User: How does a nanobody grip a site where strand backbone and small hydrophobic side chains lie among charged residues? The target is an acylphosphatase from Micrococcales.

Target sequence: MSIRVHVLVRGAVQGVGFRAAAEHAARDAGVAGFVRNRTDGTLEAALEGERADVDRVLELLRTGPDGAHVTGVEVEQVPLRDERSFAVR

Starting nanobody: QVQLVESGGGLVQAGGSLRLSCAASGLTLLIQAMGWFRQAPGKEREFVAAIDWNGRTEYADSVKGRFTISRDNSKNTQYLQMNSLKPEDTAVYYCAAKNSDFDLRDFENGYWGQGTQVTVSS

Modelled complex:
């Protein structure tokens, strides 16, 4: 059963290769959605796919790549969009 | 979407210890923080302790140094180790969980367990 979650990641999370790491993890897991930097300094993502696959990508988002410092994460379940790819925006 | 079940409450003498457990089930990937609150008869529910996914913790001043919160992410379970218990710790203890680890003292819109009684006798 597919789920879609919307994620906000706070901390030192921009300019540290986070979007590229998220894209790699999402594509490896077969998870669709997007990642982008917001003007308030947060990283925003949507993750859509099987629960276990989404959970694996979410684990990457909680820790971030080397150089990132995550201080907070918020996760909401949102309606499916039936996306089939993952985009960096 | 998330259900919480507490265990480990009971009767203990002052100076004693108890360990509370709270197991989460359902859509547990939504949980970014878990915590404990307590409510004594005639009093408002009060914050006790919280922990986020990354292990950051917060404690009420009244329990610092006596209580330790921990989390086992592989079992979706949190624990509250309560040492050096005092009669004023007597309350119903509630497990809480939420989808954000911002403001670890506020679980107002979170998920809540049914509560477990802790009674500390003199």
């Amino acid at each position: 059963m597919s789920i879609r979650v919307h994620v906000l990641v706070r901390g030192a999370v921009q300019g540290v290769g986070f979007r590229a790491a998220a894209e790699h993890a999402a594509r490896d897991a077969g998870v669709a959605g997007f990642v982008r930097n917001r003007t308030d300094g947060t990283l925003e993502a949507a993750l859509e796919g099987e629960r276990a696959d989404v959970d694996r990508v979410l684990e990457l988002l909680r820790t971030g790549p080397d150089g990132a410092h995550v201080t907070g994460v918020e996760v909401e379940q949102v309606p499916l969009r039936d996306e089939r790819s993952f985009a960096v925006r | 979407q998330v259900q919480l079940v507490e265990s480990g409450g009971g009767l203990v003498q002052a100076g004693g210890s108890l360990r509370l457990s709270c197991a989460a089930s359902g859509l547990t990937l939504l949980i970014q923080a878990m915590g404990w609150f307590r409510q004594a008869p005639g009093k408002e529910r009060e914050f006790v302790a919280a922990i986020d996914w990354n292990g950051r913790t917060e404690y009420a001043d009244s329990v610092k140094g006596r209580f330790t919160i921990s989390r086992d992410n592989s079992k979706n379970t949190q624990y509250l180790q309560m040492n050096s218990l005092k009669p004023e710790d007597t309350a119903v203890y509630y497990c809480a969980a939420k989808n954000s680890d911002f403001d670890l003292r506020d679980f107002e819109n979170g998920y809540w367990g049914q509560g477990t009684q802790v009674t500390v006798s003199s």

Reply: It has to cover the greasy patches while leaving polar groups with partners or access to water. All structures and binding outcomes here are computed predictions, with none measured in a lab. Numbering runs sequentially along each chain, without an antibody scheme.

User: The first trial is D to T at position 101 in CDR3. The aspartate touches target G72 and hydrogen-bonds to the backbone of target V73. Does this make a better predicted binder?

Reply: Yes, it does, and the replacement is kept. Threonine preserves the V73 bonds without the G72 contact. Shedding a charge beside the target's backbone may be what helps.

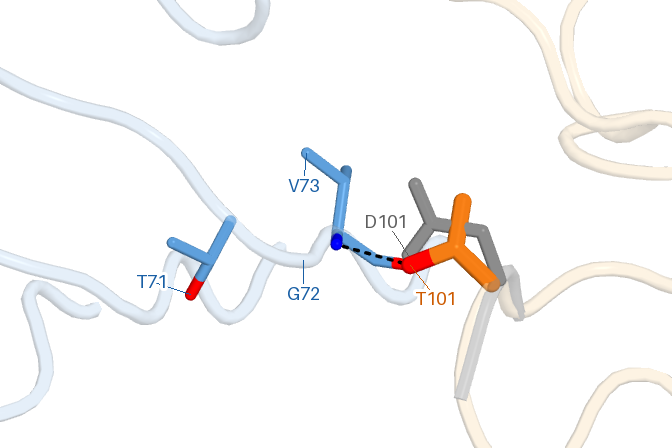
D to T at position 101, with the old side chain gray, the new one orange, and target T71, G72 and V73 blue. Each close-up shows one of several predicted models, with close polar atoms joined by dashes; the text goes by what most predictions agree on, which may be fewer bonds.

User: In CDR2, W53 rests against target R62. Does W to L at position 53 improve modelled binding?

Reply: No, it's roughly neutral, so tryptophan stays. Leucine also meets R62, and binder N54 gains a hydrogen bond to that arginine's backbone. An aromatic ring seems optional here.

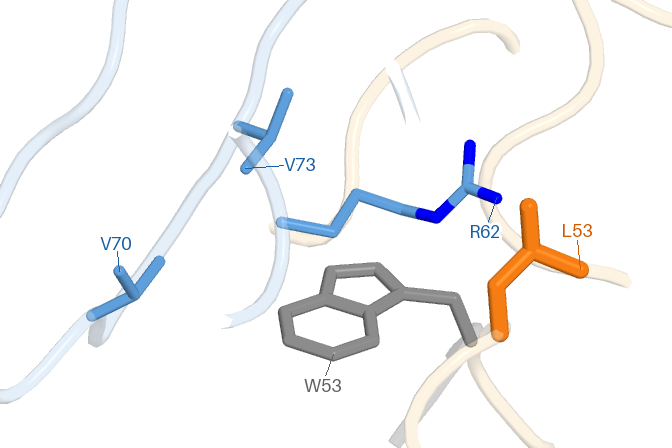
W to L at position 53, with target R62, V70 and V73.

User: L27 in CDR1 leans on target R51, in a helix. Does L to A at position 27 strengthen predicted binding?

Reply: No, it comes out weaker. Alanine makes no lasting target contact, probably because it is too short to reach the arginine.

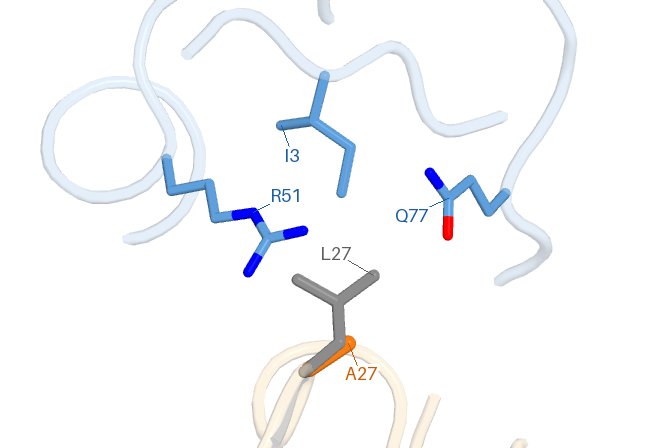
L to A at position 27, with target I3, R51 and Q77.

User: I31 in CDR1 only grazes target R62. So if I introduce I to W at position 31, does predicted binding go down?

Reply: Yes, it drops sharply, and the nanobody has no reliable placement. That faint contact doesn't explain the loss; the bulky ring may distort the loop.

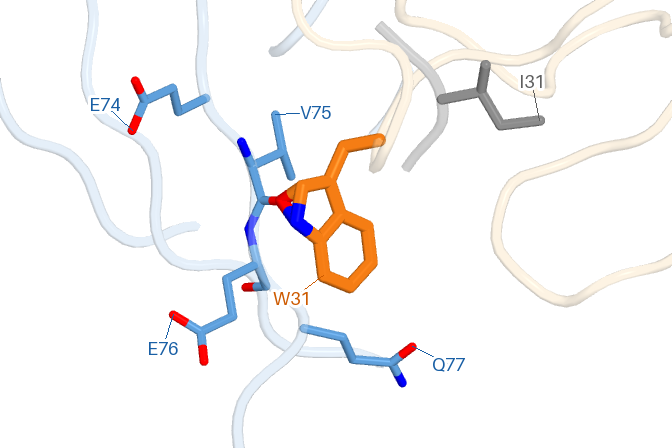
I to W at position 31, with target E74, V75, E76 and Q77.

User: Q32 in CDR1 hydrogen-bonds to target R62 and touches target V75. Does Q to A at position 32 make a better predicted binder?

Reply: No, a far worse one, with an uncertain docking position. Glutamine probably ties the target's helix and strand to this loop, which a methyl group cannot do.

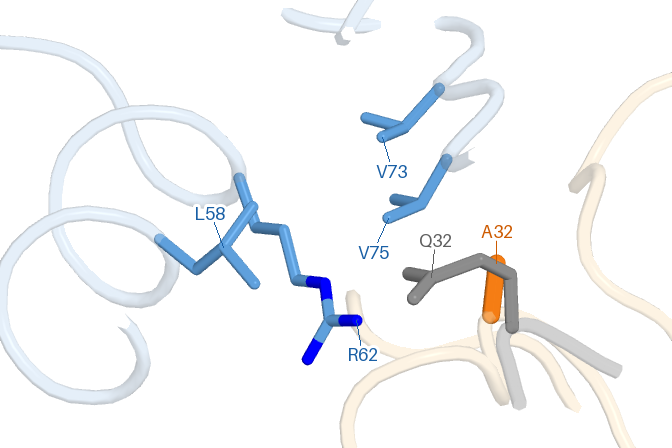
Q to A at position 32, with target L58, R62, V73 and V75.

User: Back to binder I31 and its glancing contact with target R62. Does I to D at position 31 improve modelled binding?

Reply: No, it makes it much worse, and no trustworthy arrangement emerges. Since both bulk and charge fare badly, isoleucine may support the loop's own fold.

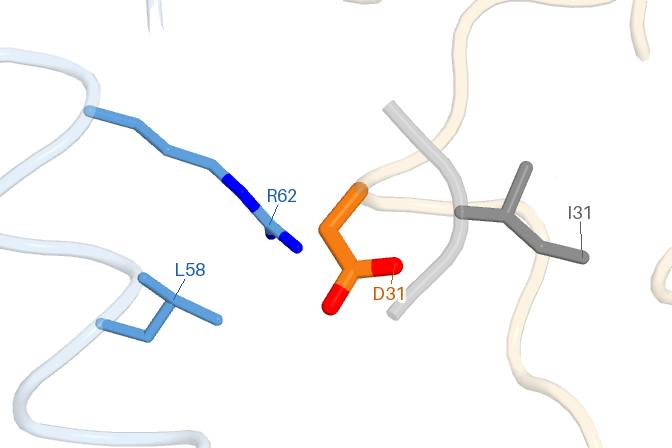
I to D at position 31, laid onto the earlier design's pose, with target L58 and R62.

User: L29 in CDR1 lies against target R51. Does L to A at position 29 strengthen predicted binding?

Reply: No, it gets far weaker. The complex is too uncertain to read contacts from, but leucine's bulk plausibly anchors the loop against the helix.

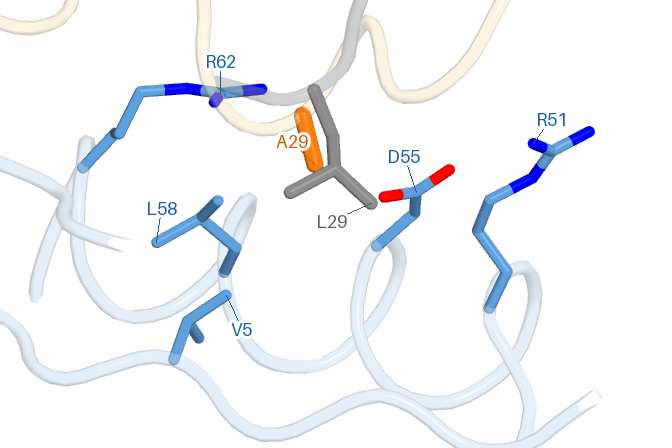
L to A at position 29, with target V5, R51, D55, L58 and R62.

User: Binder T101 hydrogen-bonds to the backbone of target V73. If I introduce T to E at position 101, does computed binding go down?

Reply: Yes, it drops. The V73 bonds persist, glutamate touches target G72, and binder Q32 reaches V73 too. Losing ground despite added contacts suggests that negative charge is unwelcome here.

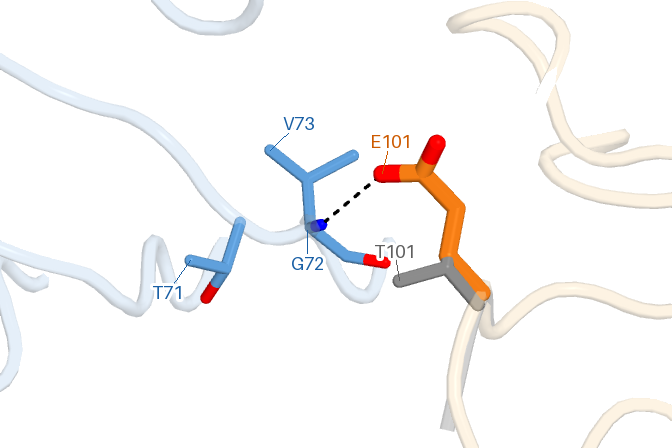
T to E at position 101, with target T71, G72 and V73.

User: F102 in CDR3 covers target strand residues R10, G72 and V73. Does F to W at position 102 make a better predicted binder?

Reply: Yes, it does, and W102 joins T101 in the best design so far. It keeps those contacts and adds target E74, while binder L30 picks up target V75 and E76. The broader ring likely spans the strands more fully.

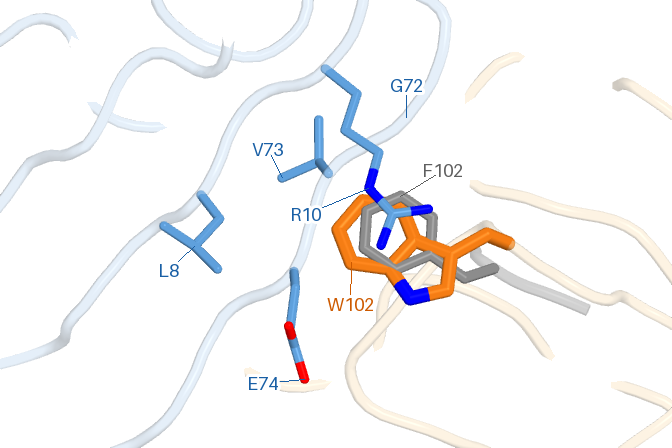
F to W at position 102, with target R10, G72, V73 and E74.

User: L30 in CDR1 now sits along target V75, E76 and Q77. Does L to A at position 30 improve predicted binding?

Reply: No, it makes it much worse. Alanine only brushes V75, binder L27 loses target R51, and binder L29 loses target I3. Leucine seems to help seat this whole stretch.

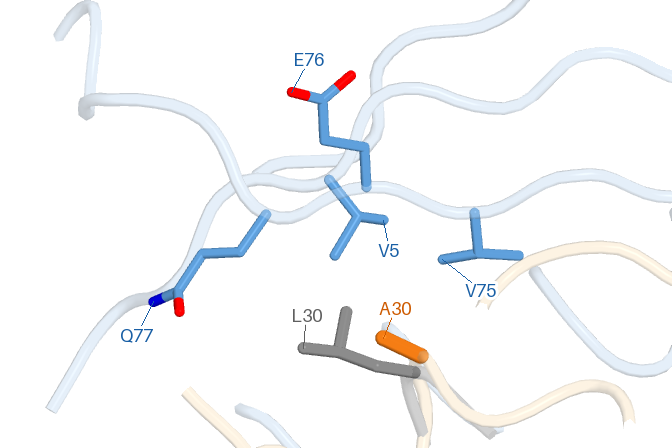
L to A at position 30, with target V75, E76 and Q77.

User: Binder Q32 still bonds to target R62 and contacts target V75. Does Q to I at position 32 strengthen modelled binding?

Reply: No, it gets weaker. Isoleucine touches target V73 and V75, binder L29 reaches target L58, and binder W53 bonds to R62's backbone. These gains apparently cannot replace glutamine's hydrogen bond.

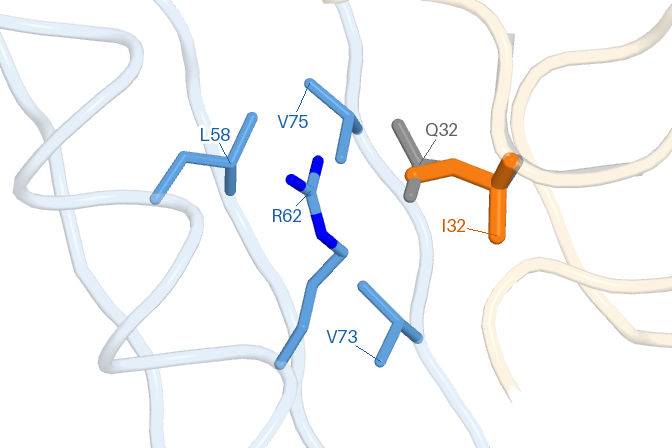
Q to I at position 32, with target L58, R62, V73 and V75.

User: S100 in CDR3 touches target E74. So if I introduce S to L at position 100, does predicted binding go down?

Reply: No, it holds steady, and the replacement isn't kept. Leucine meets the same glutamate, so extra aliphatic bulk appears to add little.

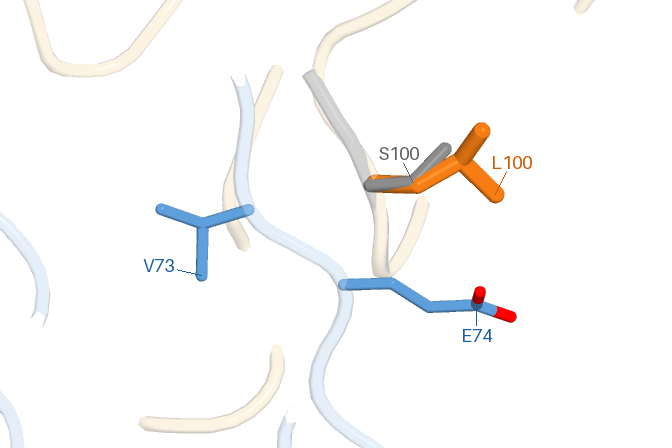
S to L at position 100, with target V73 and E74.

User: N54 in CDR2 has no consistent partner on the target. Does N to I at position 54 make a better predicted binder?

Reply: Yes, and this becomes the best design so far. Isoleucine nestles against target R62, V70 and T71. CDR1's contacts also shift: L29 gains target V54, D55 and L58, T28 loses its bond to target R51, and L30 leaves target V75 and E76. The new nonpolar packing probably outweighs those losses.

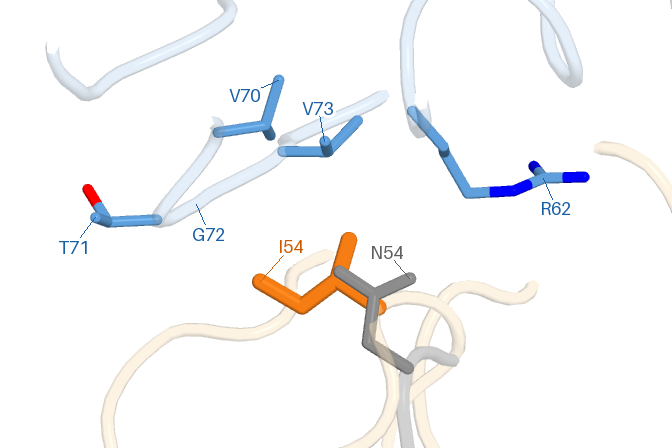
N to I at position 54, with target R62, V70 and T71.

User: Binder T101 now rests on target V73 as well as bonding to its backbone. Does T to N at position 101 improve computed binding?

Reply: No, it's roughly neutral, so threonine stays. Asparagine bonds to the backbones of target T71 and V73 and touches G72 between them. Other contacts trade off: binder T28 regains target R51, for instance, while binder I54 loses target R62. Either small, neutral polar residue seems to suit.

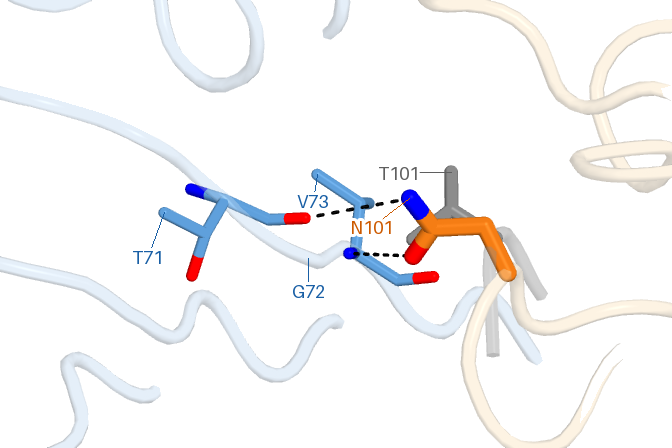
T to N at position 101, with target T71, G72 and V73.

User: Binder L29 sits among target I3, V54, D55 and L58. Does L to P at position 29 strengthen predicted binding?

Reply: No, it gets weaker. Proline touches only target I3 and R51. Binder L30 regains target E76, but binder R71 comes close to target R62, another positive charge. Reduced helix coverage and repulsion may both contribute.

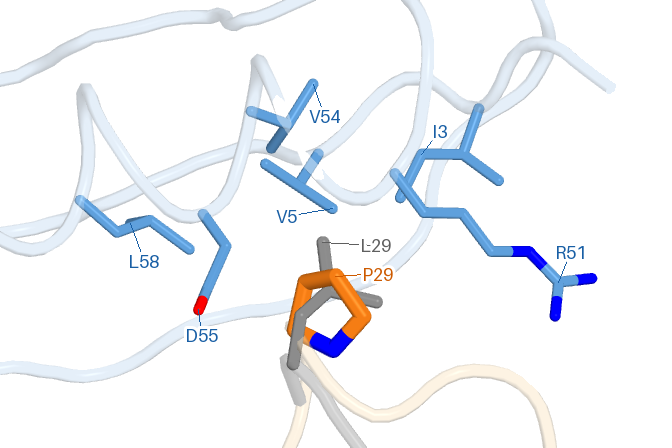
L to P at position 29, with target I3, R51, V54, D55 and L58.

User: Binder S100 still contacts target E74. If I introduce S to F at position 100, does modelled binding go down?

Reply: No, it goes up, and F100 is carried forward. Its partner remains E74, while binder L29 loses target D55 and binder N99 stops packing against target V75. The contacts don't explain the gain; perhaps a flat ring covers the glutamate's carbons better than serine or leucine.

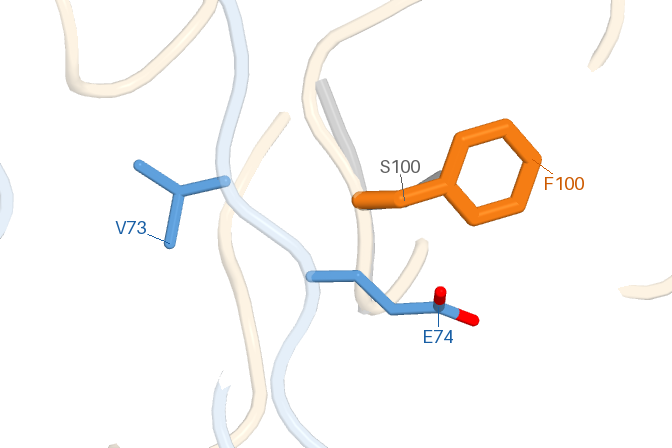
S to F at position 100, with target V73 and E74.

User: Binder T101 retains its packing and hydrogen bonds with target V73. Does T to L at position 101 make a better predicted binder?

Reply: No, a far worse one. Leucine touches target R62, G72 and V73 and keeps the backbone pairing, but the side-chain hydrogen bond disappears. Binder I54 also loses target V70 and T71, suggesting that leucine crowds it out.

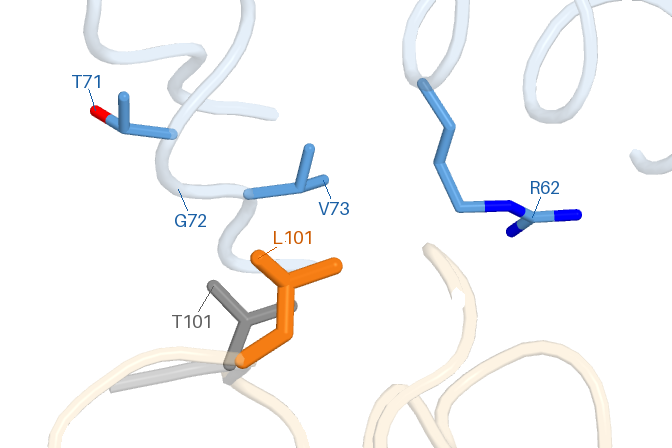
T to L at position 101, with target R62, T71, G72 and V73.

User: Binder F100 lies over target E74. Does F to R at position 100 improve predicted binding?

Reply: No, it's roughly neutral, and phenylalanine stays. Arginine lies against E74 with no evident salt bridge, and binder N99 again packs against target V75. A long side chain with a flat end may be what both offer.

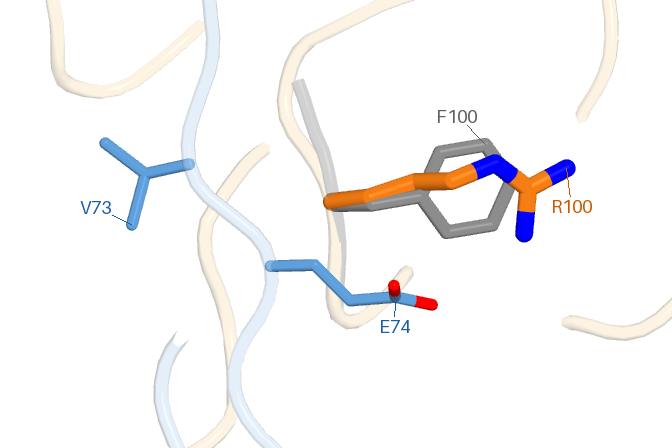
F to R at position 100, with target V73 and E74.

User: In the best design so far, L29 contacts target I3, R51 and L58. Does L to I at position 29 strengthen computed binding?

Reply: No, it stays about the same, so leucine remains. Isoleucine meets target I3, V54, D55 and L58, while binder L27 gains target Q77 and binder L30 gains target V75. Either branched hydrophobe appears to fill the space.

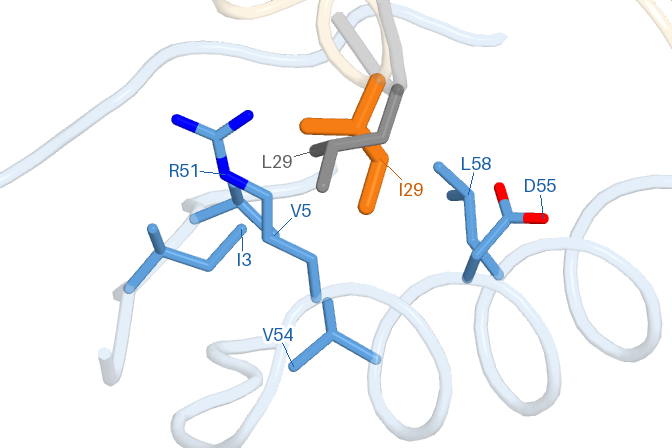
L to I at position 29, with target I3, R51, V54, D55 and L58.

User: Which design comes out best overall?

Reply: The one combining D to T at position 101, F to W at position 102, N to I at position 54 and S to F at position 100. It is predicted to bind far better than the start, with a confidently modelled interface.

Final nanobody: QVQLVESGGGLVQAGGSLRLSCAASGLTLLIQAMGWFRQAPGKEREFVAAIDWIGRTEYADSVKGRFTISRDNSKNTQYLQMNSLKPEDTAVYYCAAKNFTWDLRDFENGYWGQGTQVTVSS

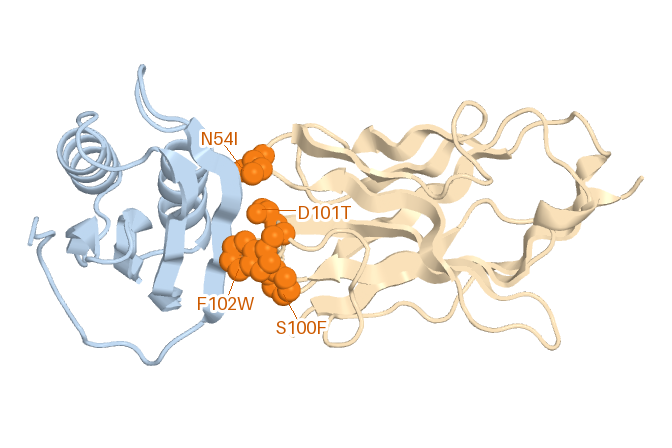
The whole final complex, with the target pale blue, the binder pale orange, and side chains that differ from the start as orange spheres.

User: So what does this target want from a binder?

Reply: The predictions favor a CDR3 that pairs backbone to backbone with the target's strand, through binder N99 to target V75 and binder T101 to target V73. Position 101 does best with a small, neutral hydrogen-bonding side chain, threonine or asparagine. Beside it, tryptophan suits position 102, reaching from target R10 to E74, and phenylalanine or arginine suits position 100.

In CDR2, they favor isoleucine at 54 against target R62, V70 and T71, while 53 accepts tryptophan or leucine. In CDR1, they favor leucines at 27 and 30, leucine or isoleucine at 29 against the helix, and glutamine at 32 to hydrogen-bond with target R62. Binder I31 is worth preserving despite its scant contact.

They argue against trimming binder positions 27, 29, 30 or 32 to alanine, and against proline at 29, tryptophan or aspartate at 31, isoleucine at 32, and an acidic residue or leucine at 101. Extra contacts tend not to pay here when they come at the cost of the hydrogen bonds from 32 or 101.